# Side-chain replacements in a nanobody against an ABM domain-containing protein

The target is an ABM domain-containing protein from Actinomycetes.

Target sequence: MAEEIIVSGWMDYEPGDRHTMLAALVELGRRTREEEPGCLDYAMTADPTDERRIRVYEHWTSRQALDEHFATPHIKDFRTAVAGLTRVRVSLTAHTVAASHPMR

Starting nanobody, numbered sequentially and not by an antibody scheme: QVQLVESGGGMVQPGGSLRLSCAASGFTFSYSDMSWVRRAPGKGPEWVSTIFWYLGLTSYADSVKGRFTISRDNAKNTLYLQMNSLKPEDTALYYCATGPAEDADELAHWGQGTQVTVSS

The predicted pose of the binder on its target:
């Protein structure tokens, strides 16, 4: 039985670069959600308390699904689109999900 | 335990190309940032390039931008460095290492290296 993976955390860019990076991430997310059946959720948002920060949340059906994501053509397109941007800092974690309960 | 084994080095004329490989084992390669570092004769370590596990984002030293391309194959636990338009100053022992490399002191594990020699 494949264990689900959650990727969460943040990436910091200079404020002008954050705007450009987020735009590229929105397009990456659209293709990811449309083309990858292993993607359960894919969300990148501007952090309202830090103008440099992008908050990251991804949810995958398995580790294999996440690994396959990194090899897709839309990841290659994304890398090209953001090649000139300078990452300032990053803190991201891949969590193996032990259990999940819906909350109401 | 972490093992990193570099290969693909050799002798090449200026303007030539080489592709380096690094076979990795003993850790979760797909969740690791990976770097290439080089050591020229009589010099300390110089960071060359890093590929991050997240999204495969990359960074390069100014001296190699546009000529070198770092890549990875998570299915094969292998890191690559494609080196084009090689110059004599690229002559060095090339290492792969775990971790983001902008500070070579922060790299946790290193391979034994593969020699690249660029001469006419």
């Amino acid at each position: 039985m494949a264990e689900e993976i959650i990727v969460s955390g943040w990436m910091d860019y200079e404020p002008g670069d954050r705007h450009t990076m987020l735009a590229a991430l929105v397009e990456l997310g659209r293709r990811t959600r449309e083309e990858e059946p292993g993607c359960l959720d894919y969300a990148m948002t501007a952090d309202p308390t830090d103008e440099r920060r992008i908050r990251v949340y991804e949810h995958w059906t398995s580790r294999q699904a996440l690994d396959e994501h990194f090899a897709t053509p839309h990841i290659k397109d994304f890398r090209t689109a953001v090649a000139g941007l300078t990452r300032v800092r990053v803190s991201l974690t891949a969590h193996t999900v032990a259990a999940s309960h819906p909350m109401r | 335990q972490v093992q990193l084994v570099e290969s693909g080095g050799g002798m090449v004329q200026p303007g030539g190309s080489l592709r380096l490989s690094c076979a990795a084992s003993g850790f979760t390669f797909s969740y690791s940032d990976m770097s290439w570092v080089r050591r020229a004769p009589g010099k300390g370590p110089e960071w060359v390039s890093t590929i991050f596990w997240y999204l495969g984002l990359t960074s390069y030293a100014d001296s190699v931008k546009g000529r070198f391309t770092i890549s990875r194959d998570n299915a094969k636990n292998t890191l690559y460095l494609q080196m084009n338009s090689l110059k004599p100053e690229d002559t060095a022992l090339y290492y792969c290492a775990t971790g983001p490399a902008e500070d070579a002191d922060e790299l946790a594990h290193w391979g034994q290296g593969t020699q690249v020699t660029v001469s006419s």

All structures and effects described here come from computation, and none has been measured in an experiment.

## T28N

Binder Thr28, in CDR1, only grazes the target's Arg63. What happens when it becomes asparagine, whose polar group reaches a little farther?

Result: Predicted affinity is essentially unchanged, and the starting design remains the baseline. Asn28 forms a hydrogen bond to Arg63, but a bond at the edge of an interface may do little more than replace one made with water.

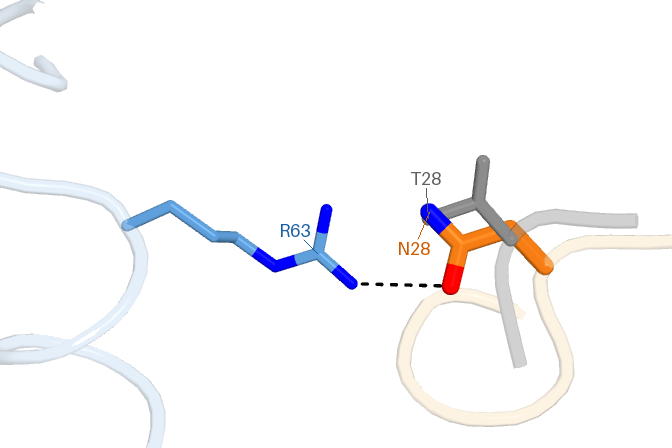
T28N beside target Arg63, with the old side chain in gray, the new one in orange and the target in blue. The close-ups each come from a single predicted structure, whose polar contacts are dashed; the text goes by what most predictions agree on, which may be fewer bonds.

## Y31D

Binder Tyr31, also in CDR1, rests against target Arg63, Leu66 and Ala94. How does a small, negatively charged aspartate compare with this ring?

Result: The variant performs about as well as the baseline in silico and is not kept. Asp31 trades the ring's packing for a salt bridge with Arg63, and binder Tyr54 loses contact with target Val56. The charge pair may roughly compensate for the lost packing.

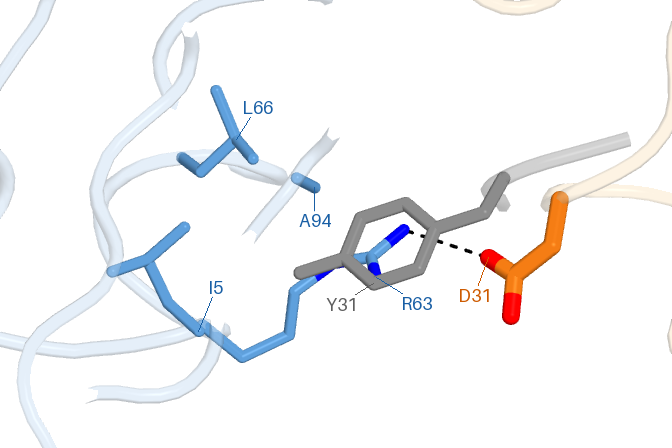
Y31D with target Ile5, Arg63, Leu66 and Ala94.

## Y54K

In CDR2, binder Tyr54 lies against the target's strand residues Val7, Met11, Val56, Glu58 and Leu92, and hydrogen-bonds to Glu58. What does a positively charged lysine do here?

Result: The variant is predicted to bind worse. No reliable binding geometry emerges, so its contacts cannot be read. Lysine could in principle pair with Glu58, but placing a charge among mostly nonpolar residues while removing a ring is probably too costly.

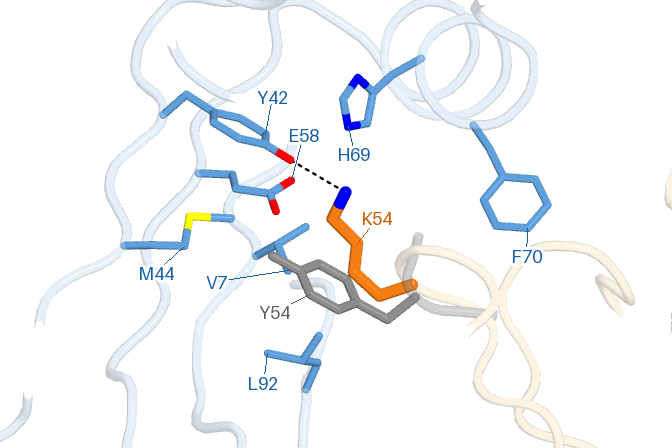
Y54K among target residues including Val7, Glu58, Phe70 and Leu92.

## F52L

Binder Phe52, in CDR2, leans on Arg87 in a target loop. What follows if its flat ring gives way to a branched leucine?

Result: Predicted affinity increases, and F52L enters the baseline. Leu52 keeps the Arg87 contact and adds target Val90. Binder Ser59 also gains a hydrogen bond to Arg87, and binder Pro100 meets Val90. The smaller side chain may let the neighboring surfaces settle closer together.

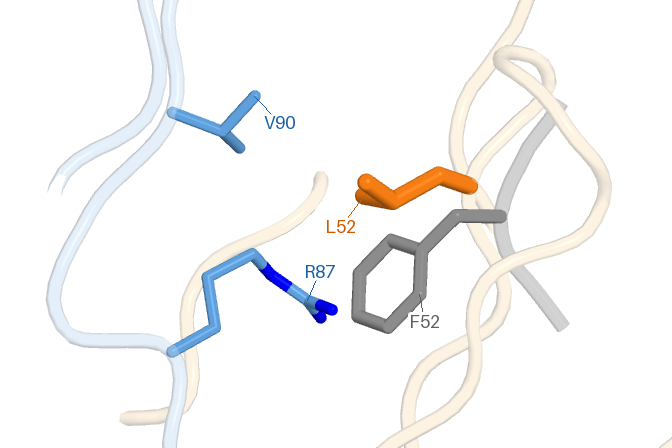
F52L with target Arg87 and Val90.

## Y54R

Binder Tyr54 combines nonpolar contacts on the target's strands with a hydrogen bond to target Glu58. How does arginine, with its flat, positively charged tip, fare in this role?

Result: It underperforms the baseline in silico, and the nanobody cannot be placed on the target with confidence. As with lysine, the likely lesson is that one nearby acid does not make a largely hydrophobic site suitable for a positive charge.

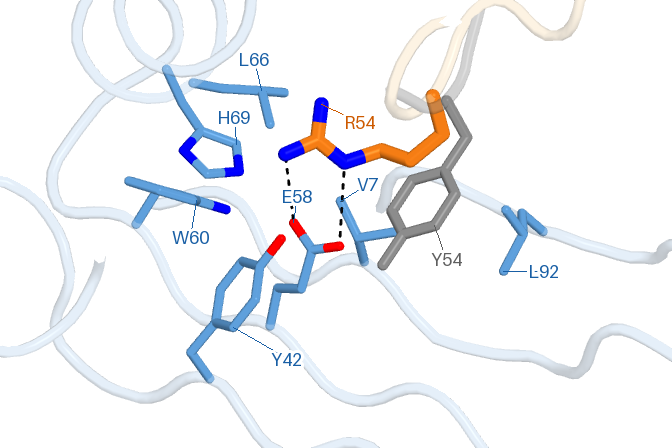
Y54R among target residues including Val7, Tyr42, Glu58 and Leu92.

## S30A

The binder's Ser30, in CDR1, hydrogen-bonds to target Arg63. What is the effect of removing its hydroxyl with an alanine replacement?

Result: The modelled interaction holds about steady, and the baseline keeps serine. Ala30 only brushes Arg63, and binder Pro100 loses its contact with target Val90. Neither lost interaction appears essential.

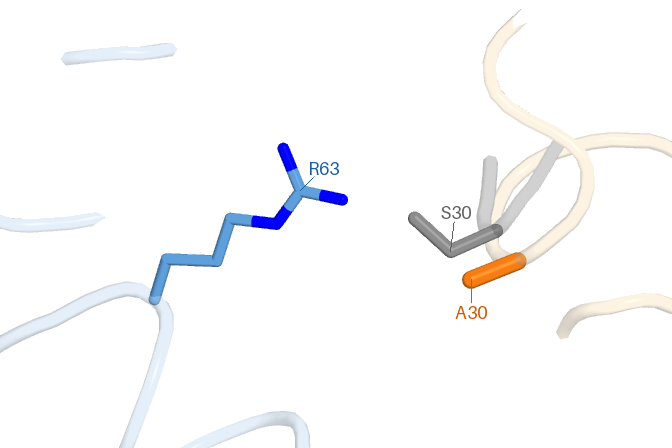
S30A beside target Arg63.

## S32T

Binder Ser32, in CDR1, has no persistent contact with the target. Does the extra methyl group of threonine make a difference?

Result: There is no clear predicted gain or loss, so the baseline stands. Thr32 likewise finds no lasting partner on the target, which fits the lack of an effect.

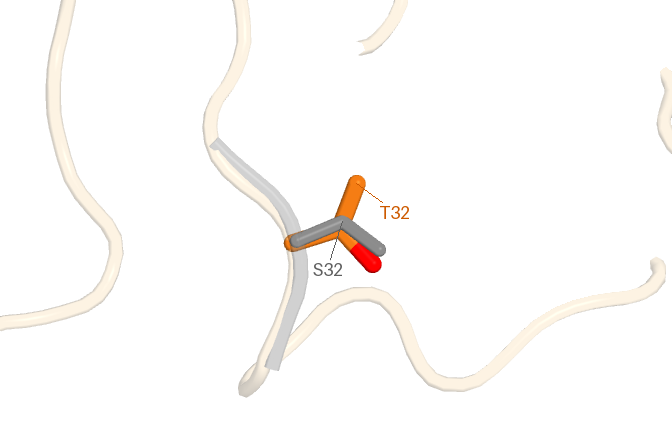
S32T, with no target residue near enough to be drawn.

## L55M

Binder Leu55, in CDR2, sits against the target's helical residues Leu28, Phe70 and Phe78, while its backbone hydrogen-bonds to target Arg79. What changes with a longer, unbranched methionine?

Result: The modelled interaction gets stronger, and L55M is carried forward. Met55 retains all these contacts and also reaches target Ile75, while binder Tyr54 gains contact with Phe70. A flexible nonpolar chain probably follows the shape of this patch more closely than leucine does.

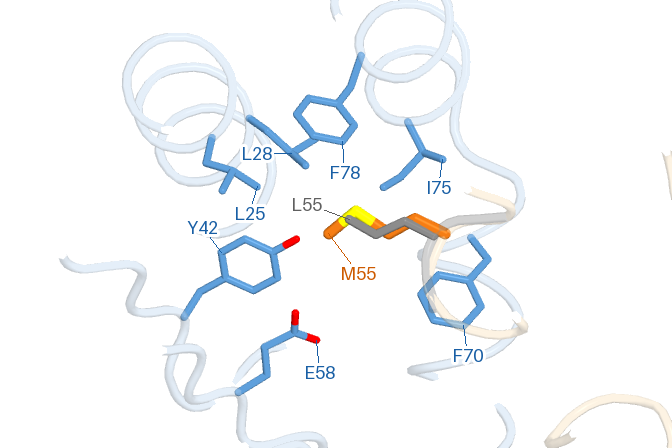
L55M among target residues including Leu28, Phe70, Ile75 and Phe78.

## Y31F+E102S

Binder Tyr31 contacts target Arg63, Leu66 and Ala94, and in this baseline also hydrogen-bonds to Arg63. Binder Glu102, in CDR3, forms a salt bridge with target Arg87. What happens when they become phenylalanine and serine, respectively?

Result: The pair outperforms the baseline in silico, and both replacements are adopted. Phe31 preserves the ring's packing without the hydrogen bond, and Ser102 has no stable target contact. Those polar links therefore look dispensable, although losing them does not itself explain the gain. Neither replacement can be credited separately.

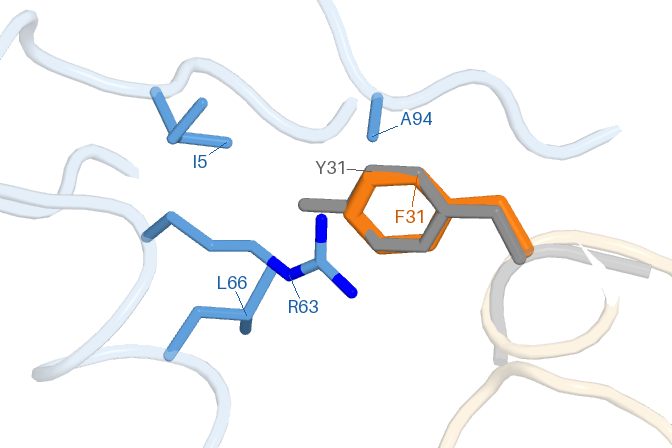
Y31F with target Ile5, Arg63, Leu66 and Ala94.

## S32T+A101S

Neither Ser32 in the binder's CDR1 nor Ala101 in its CDR3 touches the target consistently. What comes of combining threonine at 32 with serine at 101?

Result: This variant is predicted to bind better and becomes the baseline. Neither new residue makes a lasting target contact, so the contacts offer no explanation. S32T alone is neutral on an earlier baseline, but without a variant isolating A101S, the gain must be assigned to the pair.

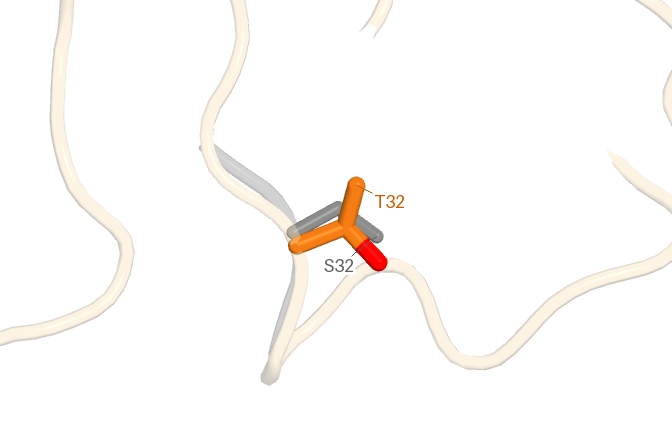
The S32T replacement, with no target residue within drawing range.

## W53Q+Y54N

Binder Trp53, in CDR2, contacts target Val7, Phe70, Leu92, Thr93 and Ala94, and hydrogen-bonds to the Leu92 backbone. Its neighbor Tyr54 contacts target Val7, Met11, Glu58, Phe70 and Leu92, with a hydrogen bond to Glu58. How do glutamine and asparagine fare in their places?

Result: Predicted affinity decreases sharply, and no dependable arrangement of the complex is found. Amides can form hydrogen bonds, but they presumably cannot replace the broad nonpolar faces of the rings. This variant does not show how the loss divides between the two positions.

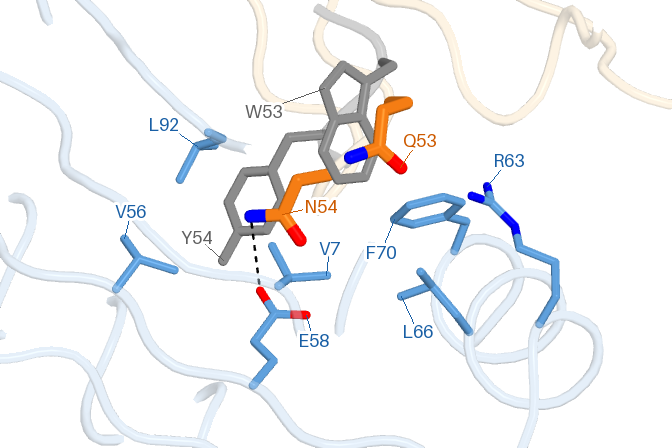
W53Q+Y54N among target residues including Val7, Glu58, Phe70 and Leu92.

## F31Q+G56Q

Binder Phe31 covers target Arg63, Leu66 and Ala94, whereas binder Gly56, in CDR2, just skims target Arg79. What if both become glutamine?

Result: The modelled interaction gets weaker. Gln31 retains only a glancing contact with Arg63, and Gln56 still just skims Arg79. Hydrogen bonds from binder Ser30 to Arg63 and from binder Trp53 to the target's Leu92 backbone disappear. Binder Ser59 gains packing with target Arg87, and binder Lys65 a hydrogen bond to target Thr86, apparently without making up the difference. Lost ring packing is a plausible cause, though either replacement could contribute.

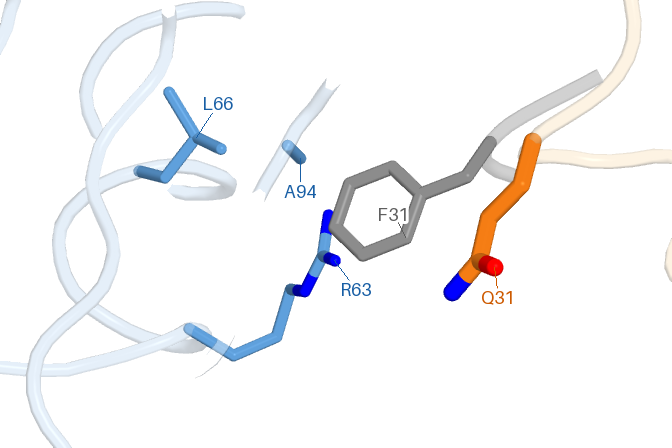
F31Q with target Arg63, Leu66 and Ala94.

## Y54V

The binder's Tyr54 spans target Val7, Met11, Phe70 and Leu92 and bonds to target Glu58. What does a compact, nonpolar valine do in that space?

Result: It brings a large predicted loss. Val54 reaches only Leu92. Binder Met55 exchanges target Leu28 and Phe70 for Leu25, and binder Trp53 loses its hydrogen bond to the Leu92 backbone. Shortening this one side chain seems to unsettle its neighbors in CDR2 as well.

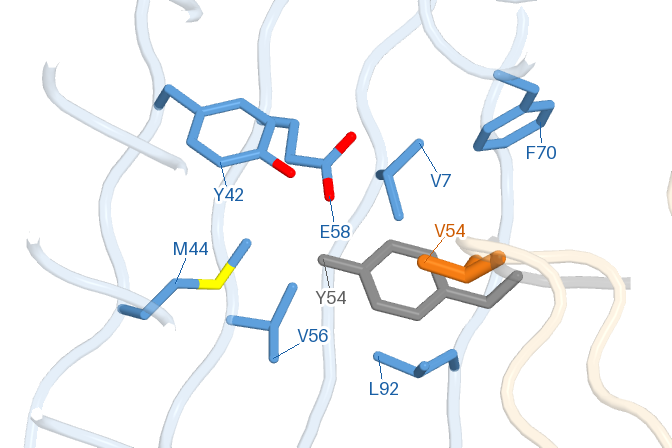
Y54V among target residues including Val7, Glu58, Phe70 and Leu92.

## T28D

In the current baseline, binder Thr28 has no regular partner on the target. What is the effect of putting a negatively charged aspartate there?

Result: Predicted affinity stays about level, and threonine is retained. Asp28 forms a salt bridge with target Arg63 but, like asparagine, brings no clear benefit. At this peripheral position, the attraction may be offset by the cost of shedding water.

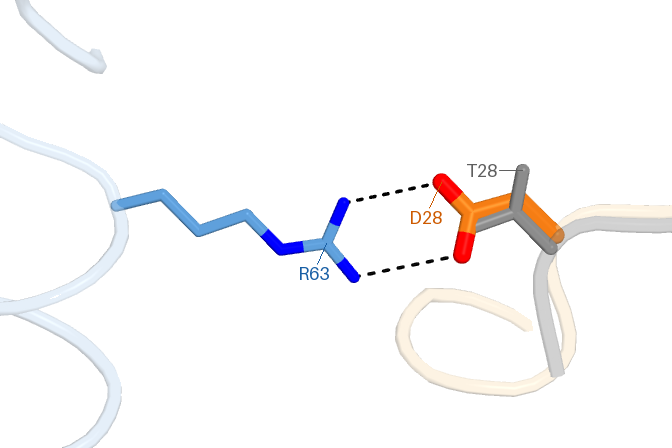
T28D beside target Arg63.

## F31T

The ring of binder Phe31 lies across target Arg63, Leu66 and Ala94. How does the smaller, partly polar threonine compare when nothing else changes?

Result: The variant underperforms in silico, so Phe31 stays. Thr31 makes only faint contact with Arg63 and Ala94 and misses Leu66. This suggests that the ring's packing matters, and that threonine lacks the compensating salt bridge seen with aspartate.

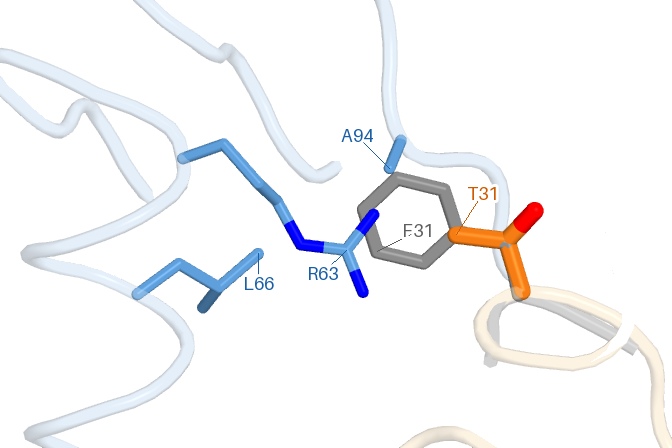
F31T with target Arg63, Leu66 and Ala94.

## G56L+L57N

In the binder's CDR2, Gly56 lightly touches target Arg79, and Leu57 rests on target Phe78. What happens with leucine at 56 and asparagine at 57?

Result: The variant is predicted to bind far worse. Leu56 adds no substantial contact, and Asn57 leaves Phe78, merely brushing target Arg79 and Arg87. Binder Trp53 loses its hydrogen bond to target Leu92 and its contact with target Thr93, and the salt bridge from binder Glu106 to target Arg89 breaks. Lost hydrophobic contact, a loop strained by the removal of glycine, or both could be responsible.

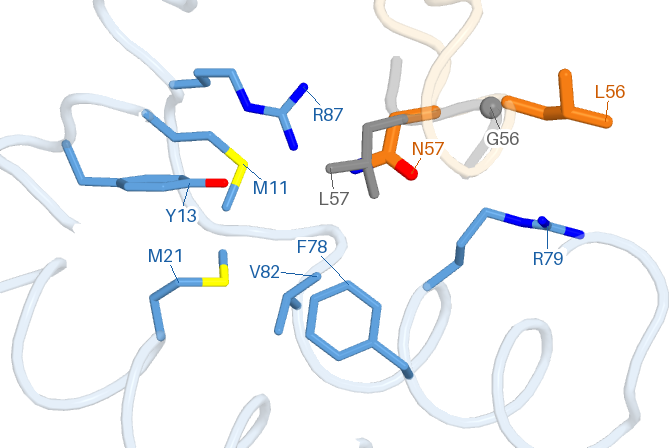
G56L+L57N among target residues including Phe78, Arg79, Val82 and Arg87.

## W53Y

Binder Trp53 bridges target Phe70 and the strand residues Val7, Leu92, Thr93 and Ala94, with a hydrogen bond to the Leu92 backbone. How does another aromatic residue, tyrosine, perform here?

Result: The modelled interaction gets much weaker. Tyr53 keeps only Phe70 of those partners and hydrogen-bonds to target Arg63 instead. Binder Ser30 loses its bond to Arg63, and binder Phe31 parts from target Leu66 and Ala94. New hydrogen bonds join binder Lys65 to target Thr86 and binder Ser102 to the backbone of target Val88. The site appears to favor the size and bonding geometry of tryptophan's double ring in particular.

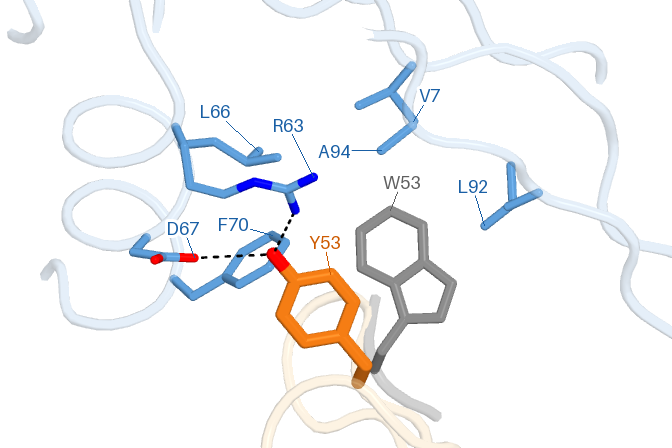
W53Y among target residues including Val7, Arg63, Phe70, Leu92 and Ala94.

## Y54L

Binder Tyr54 touches the target's nonpolar Val7, Met11, Phe70 and Leu92 as well as its acidic Glu58. What about leucine, which is uncharged and longer than valine?

Result: Predicted affinity decreases greatly, and tyrosine remains. Leu54 keeps Val7, Phe70 and Leu92 but misses Met11 and Glu58. As with valine, binder Trp53 loses its bond to the Leu92 backbone, and binder Met55 loses target Leu28 and Phe70. Hydrophobicity alone seems insufficient, although these variants do not separate the value of the ring from that of its hydroxyl.

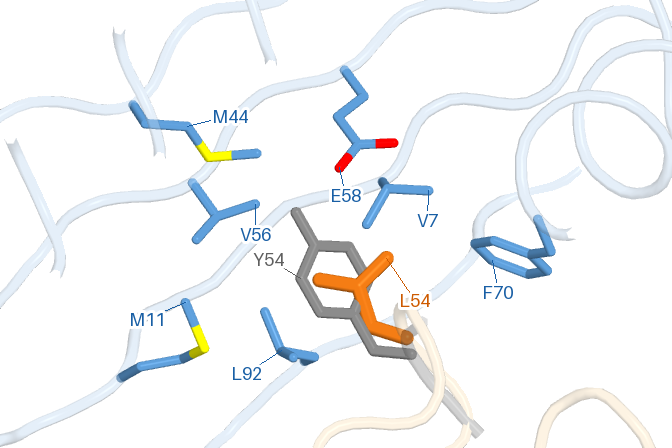
Y54L among target residues including Val7, Met11, Glu58, Phe70 and Leu92.

## The final design: Y31F+S32T+F52L+L55M+A101S+E102S

The best design is the baseline reached with S32T+A101S, which also carries F52L, L55M and Y31F+E102S. It is predicted to bind far better than the starting nanobody, and its interface is modelled with confidence.

Final sequence: QVQLVESGGGMVQPGGSLRLSCAASGFTFSFTDMSWVRRAPGKGPEWVSTILWYMGLTSYADSVKGRFTISRDNAKNTLYLQMNSLKPEDTALYYCATGPSSDADELAHWGQGTQVTVSS

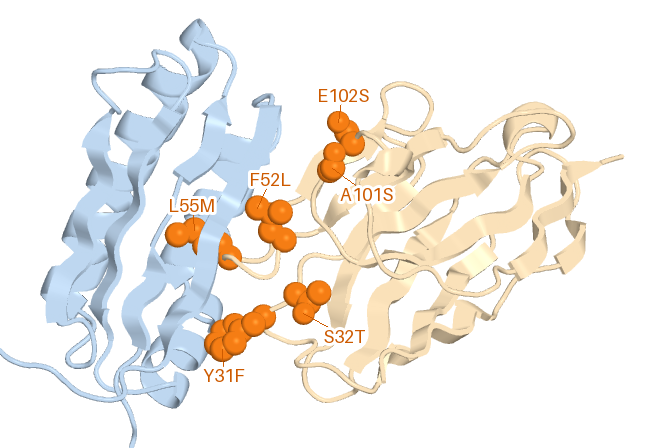
The whole final complex, with the target in pale blue, the binder in pale orange and the side chains that differ from the start as orange spheres.

## What does this target want from a binder?

The predictions favor an aromatic, hydrophobic CDR2 lying between the target's strands and helices. Binder Trp53 and Tyr54 carry the interface, each combining broad packing with a hydrogen bond, to the target's Leu92 backbone and Glu58 respectively. Around them, the favored binder residues are a flexible Met55 against target Leu28, Phe70, Ile75 and Phe78, and a compact Leu52 against target Arg87 and Val90. Binder Gly56 and Leu57 look worth keeping, though neither is tested alone.

In CDR1, the predictions favor a ring at position 31 over target Arg63, Leu66 and Ala94, with aspartate a roughly even trade for the original tyrosine. Binder Ser59, Pro100 and Glu106 add contacts with target Arg87, Val90 and Arg89, respectively. Small hydroxyl-bearing residues at binder positions 32, 101 and 102 accompany predicted gains, for reasons the contacts do not reveal.

The replacements to avoid, on these predictions, are positive or aliphatic side chains at binder position 54, smaller residues at 53, and neutral polar residues in place of the ring at 31. Adding or removing polar links to target Arg63 from binder positions 28 and 30 changes little. Close fit in the hydrophobic center appears to matter more to predicted affinity than extra bonds at the rim.